Antibody variants against Psittacicella arsenate reductase

The binder covers a mostly helical face of arsenate reductase from Psittacicella, where a hydrophobic patch lies among polar and charged side chains, with nearby loops and a strand at its edge. All structures and effects on binding described here are a model's estimates, and none has been measured.

Target sequence: MTESITVYGIKTCTTVRLHIKVLKEQGFNVDFHDYLSQGVDKDKFTQALQDLGWDQVINLRARNFATLGAEAKEYFKQLAQTKNHEFDEKGFALVQEQPRIIKRPLVERNGHFQLN

Starting antibody Fv: VH: DVQLQESGPSLVKPSQTLSLTCSVTGDSISSGFWSWIRKFPGNRLEYMGYVYIGDITFYNPSLKSRISITRDTSKNQYYLDLNSVTTEDTATYYCANAEGDYWGQGTLVTVSA VL: DIVLTQSPATLSVTPGNSVSLSCRASQSIEDPLHWYQQKSHESPRLLIKYADHRESGIPSRFRGRGRGTRFRLSINSVETEDFGMYFCQQVKKLPFTFGGGTKLEIK

Structure prediction before any mutation:
Amino acid sequence: MTESITVYGIKTCTTVRLHIKVLKEQGFNVDFHDYLSQGVDKDKFTQALQDLGWDQVINLRARNFATLGAEAKEYFKQLAQTKNHEFDEKGFALVQEQPRIIKRPLVERNGHFQLN
Amino acid sequence: DVQLQESGPSLVKPSQTLSLTCSVTGDSISSGFWSWIRKFPGNRLEYMGYVYIGDITFYNPSLKSRISITRDTSKNQYYLDLNSVTTEDTATYYCANAEGDYWGQGTLVTVSA
Amino acid sequence: DIVLTQSPATLSVTPGNSVSLSCRASQSIEDPLHWYQQKSHESPRLLIKYADHRESGIPSRFRGRGRGTRFRLSINSVETEDFGMYFCQQVKKLPFTFGGGTKLEIK
Repeated sequence: MTESITVYGIKTCTTVRLHIKVLKEQGFNVDFHDYLSQGVDKDKFTQALQDLGWDQVINLRARNFATLGAEAKEYFKQLAQTKNHEFDEKGFALVQEQPRIIKRPLVERNGHFQLN
Repeated sequence: DVQLQESGPSLVKPSQTLSLTCSVTGDSISSGFWSWIRKFPGNRLEYMGYVYIGDITFYNPSLKSRISITRDTSKNQYYLDLNSVTTEDTATYYCANAEGDYWGQGTLVTVSA
Repeated sequence: DIVLTQSPATLSVTPGNSVSLSCRASQSIEDPLHWYQQKSHESPRLLIKYADHRESGIPSRFRGRGRGTRFRLSINSVETEDFGMYFCQQVKKLPFTFGGGTKLEIK
């Protein structure tokens, strides 16, 4: 049976395209979730936080992170600094507004997110 | 400010194992896939293989199963082992990230008796 | 393996003139083709990824184009810093092979 992996990101991101290609070449059945067209699913994002934490899920070095307002940037830095793994309503709302700040890609295997 | 740096011996004898380390700073090697590439005399580049999430690997069949690529995420390092080397394995060895936008400086390894 | 054939092997040019470097794939690869520059005693530098996506910090005089089996790297108004080796790499199918290179040198 072919093992399935779900890749989360943005369809046009060259890093995401390369990861999908590599996984398919290795024989995985790759499902792709595009945040821009499909949105950020609350249940899956909560699982990603539980598995990885805010410090691993948010790309604090992204250009789109740098363009956030000062209050939002500080809020995410606090979540990351404390290595918080808990769902946070305010953080999630900000992520839904700018999903480009999520690390790309996130990779889910067997119902759990892995550092990629 | 991602940086990669190769380290290891510059001279290896035929039939021995060539072992190199790539040390990565500025990013976690748990993220993405990490490659070894070599450049032969005469400017020919060869993609050797990679290590990826869950220790998934690819090895170029041209290396006839002599190659092993492993990683230690706690040290943020990944490694190349090339067994049973010959003089034809003399090359500059590079580590590089998945996108190819970060490369180490390269290390010349000479295989000679 | 997908073979990439680069031509010409050597291209001599006077600074200020424009050049075009060719990379031909042995089978269709759509667009996952990268271009690198390598100067003497340096590591390869990624210029273009996915045929036409110029990397951050790369001068606009470098432009990539192509799809399928035929790819080109153009350098408008070559500068003295541009001399060196240029390699293409395909990332369609493992192993991710490189072309044999084109040496860009002063005429």

Heavy-chain residues carry the prefix H:, light-chain residues L:, and target residues none. Numbering runs sequentially along each chain. Each variant is built on and compared with the working design, the best one so far.

1. What does L:K93N do in CDR-L3? It leaves predicted binding about the same and is not kept. Lysine and asparagine both only graze E25, so the positive charge seems to contribute little here.

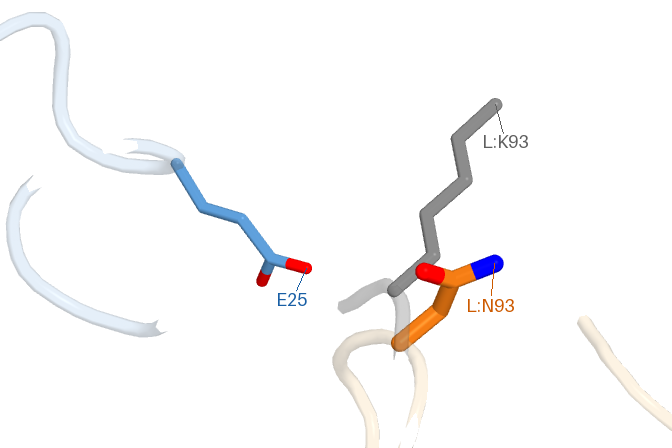
L:K93N beside E25, with the old side chain gray, the new one orange and target residues blue. Throughout, dashed lines are the polar contacts of just the one model drawn; the discussion ignores those that don't recur across predictions.

2. How does H:S30L fare in CDR-H1? The calculation has no real preference, so serine stays. It brushes N116, the target's last residue, while leucine finds no lasting contact. A new backbone hydrogen bond from L:L94 to E25 brings no evident benefit.

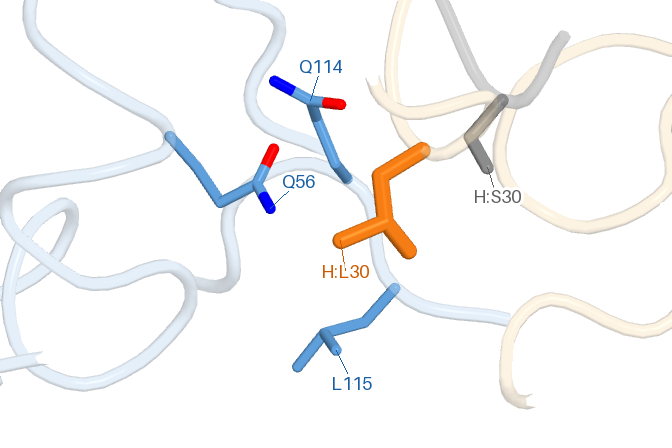
H:S30L with Q56, Q114 and L115.

3. What follows from H:E99N in CDR-H3? Predicted binding hardly moves, and the mutation is dropped. Asparagine keeps glutamate's hydrogen bond to T15 but not its packing there, suggesting that the negative charge is dispensable.

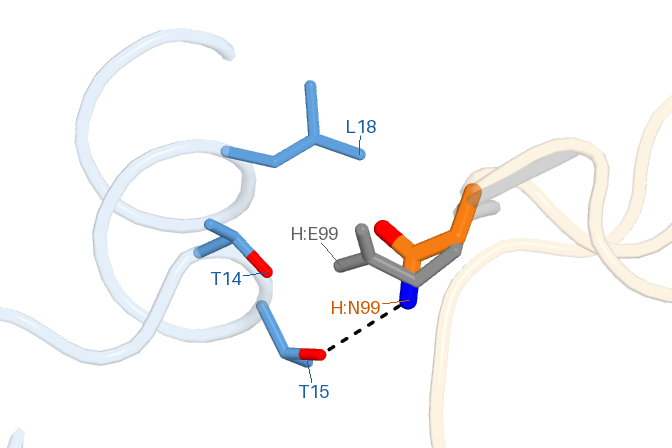
H:E99N with T14, T15 and L18.

4. What happens with H:Y52P in CDR-H2? The variant is about as good a predicted binder and is not adopted. Tyrosine hydrogen-bonds to H19 and rests against H19 and L23, whereas proline makes no consistent contact. H:Y50, H:I53 and L:F96 also lose interactions. A new backbone hydrogen bond from H:G32 to N116 may compensate, but the contacts do not really explain the tolerance.

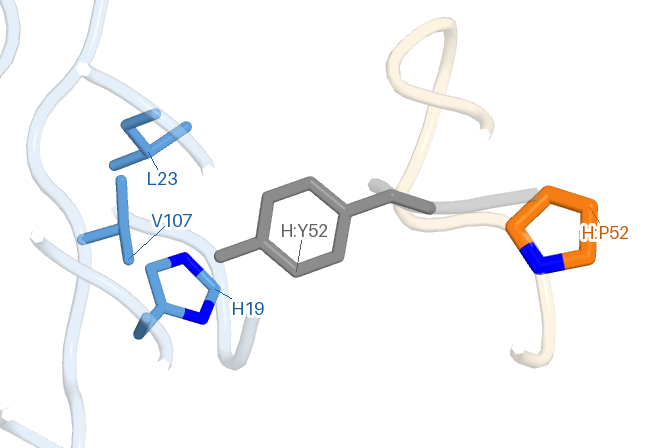
H:Y52P with H19, L23 and V107.

5. How does the calculation treat L:F96I in CDR-L3? It is disfavored and discarded. Phenylalanine lies against V22 on the helix, and with isoleucine the model cannot place the binder reliably. The shorter, branched side chain may fill this space less well than a flat ring.

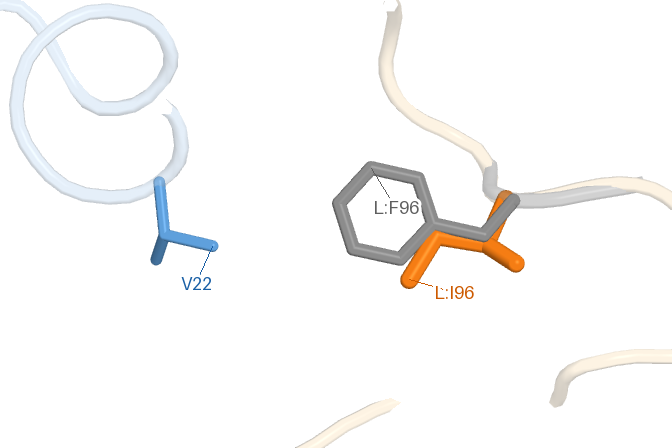
L:F96I near V22, with the variant overlaid on the earlier pose.

6. What about H:S30G? Predicted binding is essentially unchanged, and serine remains. Glycine skims L115 and N116, much as serine skims N116. Elsewhere, H:D1 gains a salt bridge to R61 while L:D31 loses one to R17, changes that may offset each other.

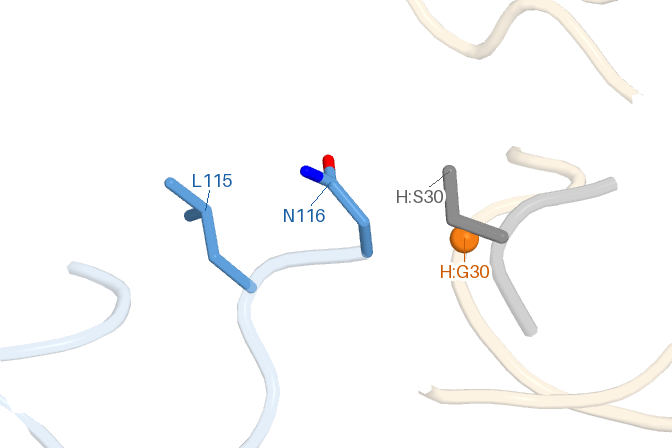
H:S30G with L115 and N116.

7. What does H:I56L do in CDR-H2? It gives a better predicted binder, which becomes the working design. Isoleucine packs against Q26 and F28 at the helix's end. Leucine keeps the F28 contact, and H:Y52 now reaches V22. Moving the side chain's branch point may let the loop settle more comfortably, though the contacts offer only a partial explanation.

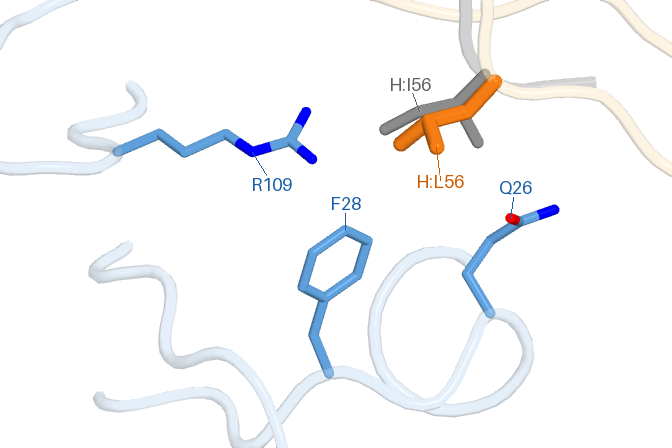
H:I56L with Q26, F28 and R109.

8. How does H:F58N fare, two positions along? This variant is predicted to bind more weakly and is set aside. Either residue only grazes Q26, but L:F96 loses its packing on L18 and V22, and L:L94 leaves E25. New heavy-chain contacts with K103, Q56 and H19 do not make up the difference. The phenylalanine may support the neighboring light-chain loop.

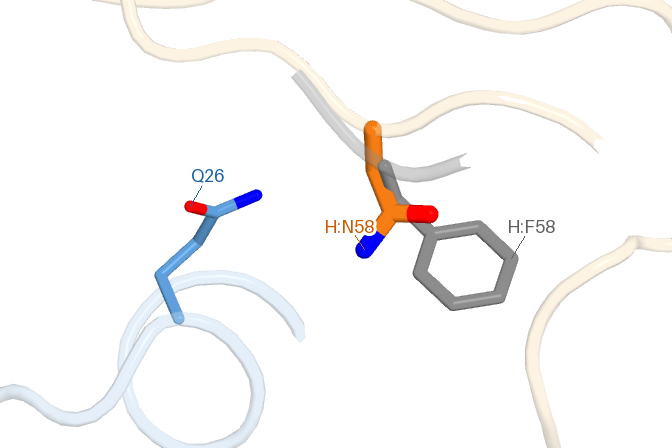
H:F58N beside Q26.

9. What comes of H:F33Y in CDR-H1? It is a far poorer predicted binder and is not kept. Phenylalanine sits on L18 and V22, and with tyrosine no dependable binding pose emerges. The added hydroxyl probably lacks room or a hydrogen-bond partner in this hydrophobic patch.

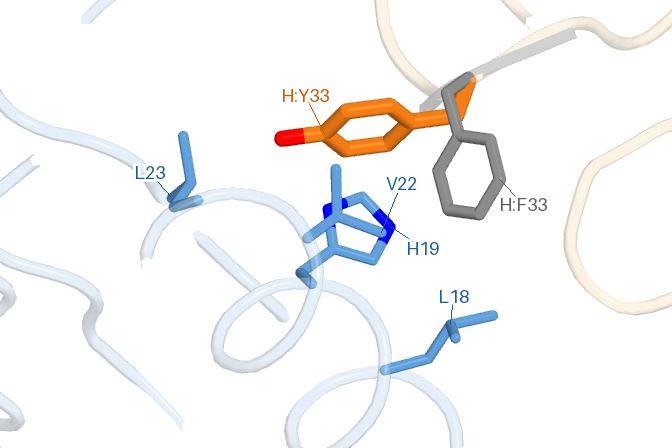
H:F33Y with L18, H19, V22 and L23, the variant overlaid on the earlier pose.

10. What is the effect of H:S30Q? The calculation rates it about level, so serine is retained. In the current working design, serine packs against N116 and hydrogen-bonds to its backbone; glutamine leans on L115 instead. H:F33 gains contact with H19 as H:Y52 loses V22. This edge position appears permissive.

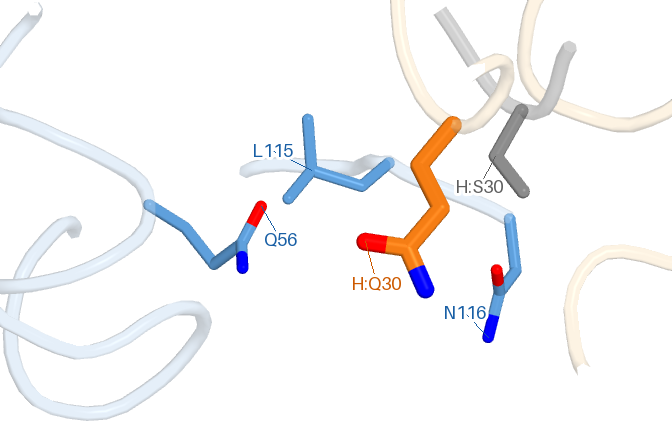
H:S30Q with Q56, L115 and N116.

11. And L:K93Q? It makes no appreciable predicted difference and is not carried forward. Like lysine and asparagine, glutamine scarcely reaches E25, which plausibly explains why the three are interchangeable.

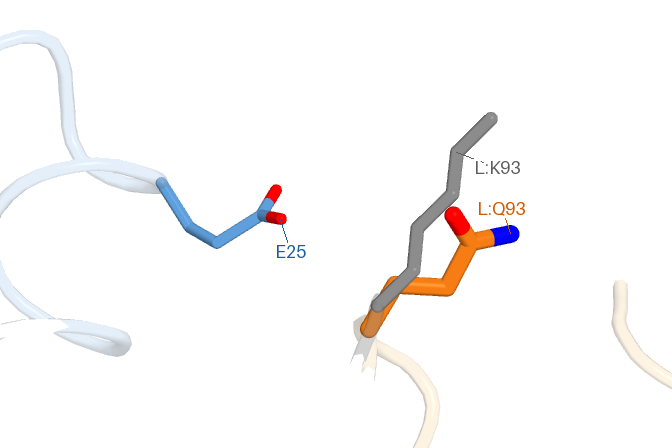
L:K93Q beside E25.

12. What does L:P32E do in CDR-L1? The variant is predicted to bind more tightly and becomes the working design. Proline, which initially touched K21, has no stable contact by this stage. Glutamate packs against R17 and forms salt bridges with R17 and K21, neighbors on one side of the helix. L:K92 also no longer sits close to the like-charged K21. Better charge matching likely outweighs the loss of L:F96 packing on V22.

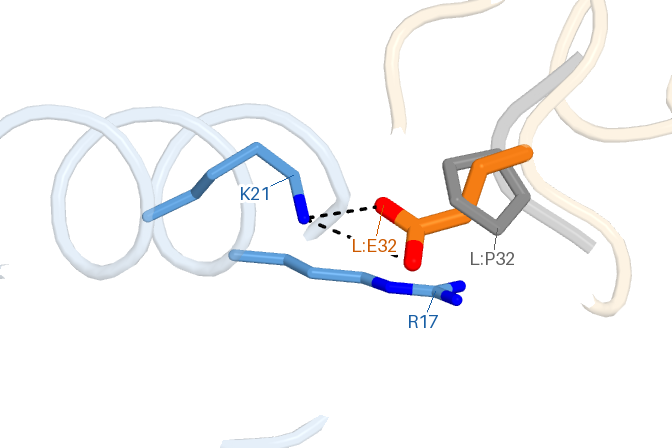
L:P32E with R17 and K21.

13. How does H:I53V + L:E32P fare? The pair is disfavored by the calculation, and neither mutation is kept. In CDR-H2, valine contacts Q114 and N116 where isoleucine contacted V107 and N116. Proline gives up both of glutamate's salt bridges, while L:K49 gains packing on T14. Undoing variant 12 probably contributes to the decline, but valine's own effect is unknown.

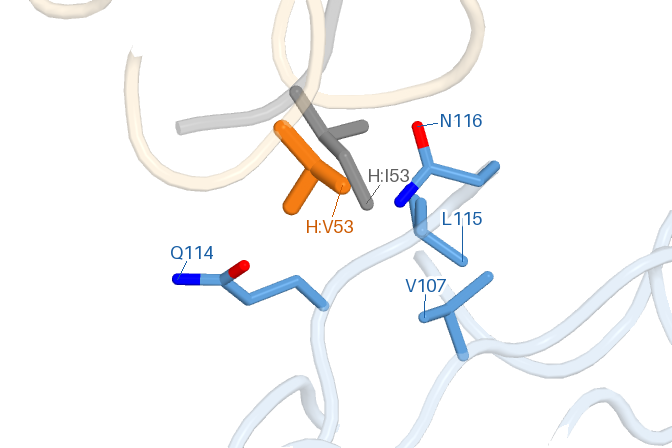
H:I53V with V107, Q114, L115 and N116.

14. What happens with H:Y50W + L:E32G? The result is a poorer predicted binder, so the working design stands. Tyrosine in CDR-H2 packs on V22 and hydrogen-bonds to Q26, whereas the bulkier tryptophan only brushes L18 and V22. Glycine forfeits the salt bridges to R17 and K21. The binder shifts, forming hydrogen bonds from the H:D101 backbone to R63 and from L:H34 to T14. Either mutation, or both, could be responsible.

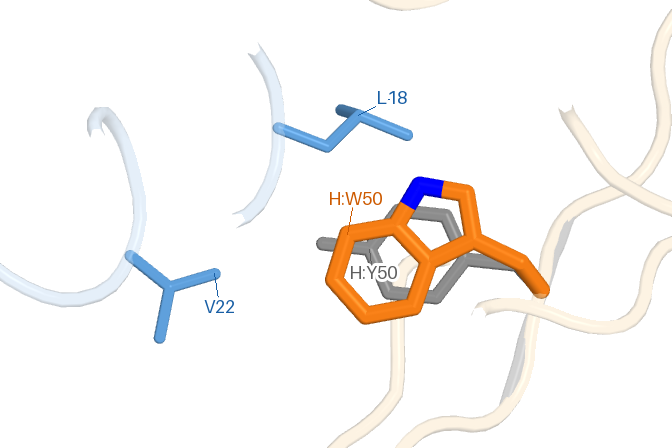
H:Y50W with L18 and V22, the earlier binder overlaid on the new pose.

15. What does H:G32D + H:E99I bring? It is strongly favored by the calculation, and both mutations are kept. Glycine in CDR-H1 hardly touches H19, while aspartate hydrogen-bonds to it. Isoleucine trades glutamate's contacts with T15 for packing on T14 and L18, plausibly extending the hydrophobic center. H:D27 gains a salt bridge to R61 and L:F96 regains V22, although L:E32 loses R17. The two mutations' shares of the gain cannot be separated.

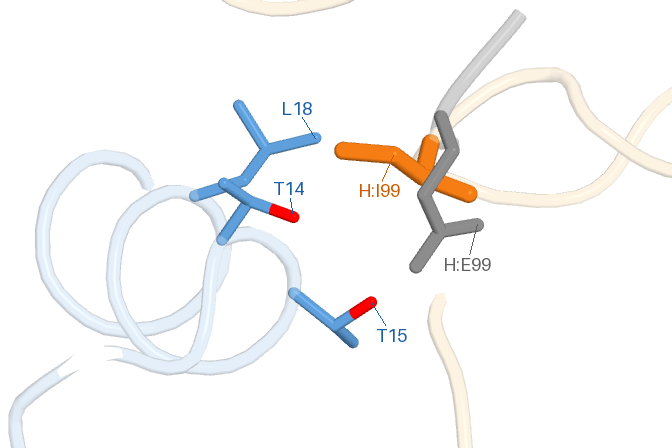
H:E99I with T14, T15 and L18.

The best design overall carries H:G32D + H:I56L + H:E99I + L:P32E. It is a far better predicted binder than the start, with a confidently modelled interface.

Final sequence: VH: DVQLQESGPSLVKPSQTLSLTCSVTGDSISSDFWSWIRKFPGNRLEYMGYVYIGDLTFYNPSLKSRISITRDTSKNQYYLDLNSVTTEDTATYYCANAIGDYWGQGTLVTVSA VL: DIVLTQSPATLSVTPGNSVSLSCRASQSIEDELHWYQQKSHESPRLLIKYADHRESGIPSRFRGRGRGTRFRLSINSVETEDFGMYFCQQVKKLPFTFGGGTKLEIK

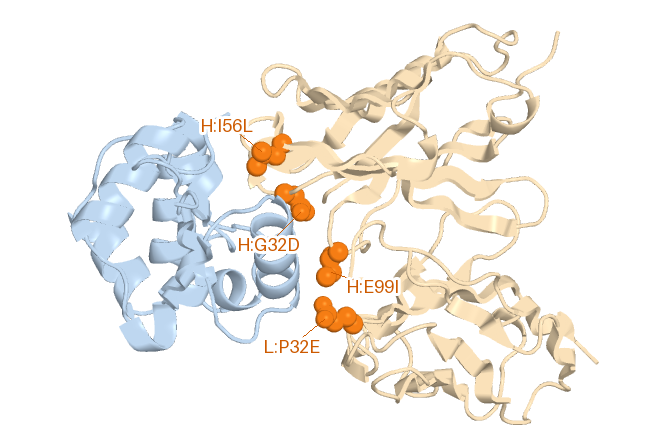
The final complex, with the target pale blue, the binder pale orange and side chains that differ from the start as orange spheres.

What does this target want from a binder? The predictions favor hydrophobic cover over L18 and V22, with phenylalanine at H:33 and L:96, and leucine at H:56 against F28. Isoleucine at H:99 beside L18 and aspartate at H:32 facing H19 are favored as a pair. Acidic side chains suit the basic rim: in the final model, L:D31 meets R17, L:E32 meets K21, and H:D27 meets R61 and K103. H:Y50 links V22 and Q26, though it was never changed alone.

The calculations argue against adding a hydroxyl at H:33, replacing the rings at L:96 and H:58 with isoleucine and asparagine respectively, and probably removing the acid at L:32. H:30 and L:93 tolerate every substitution tried but offer no predicted gain, and even the well-connected H:Y52 appears replaceable.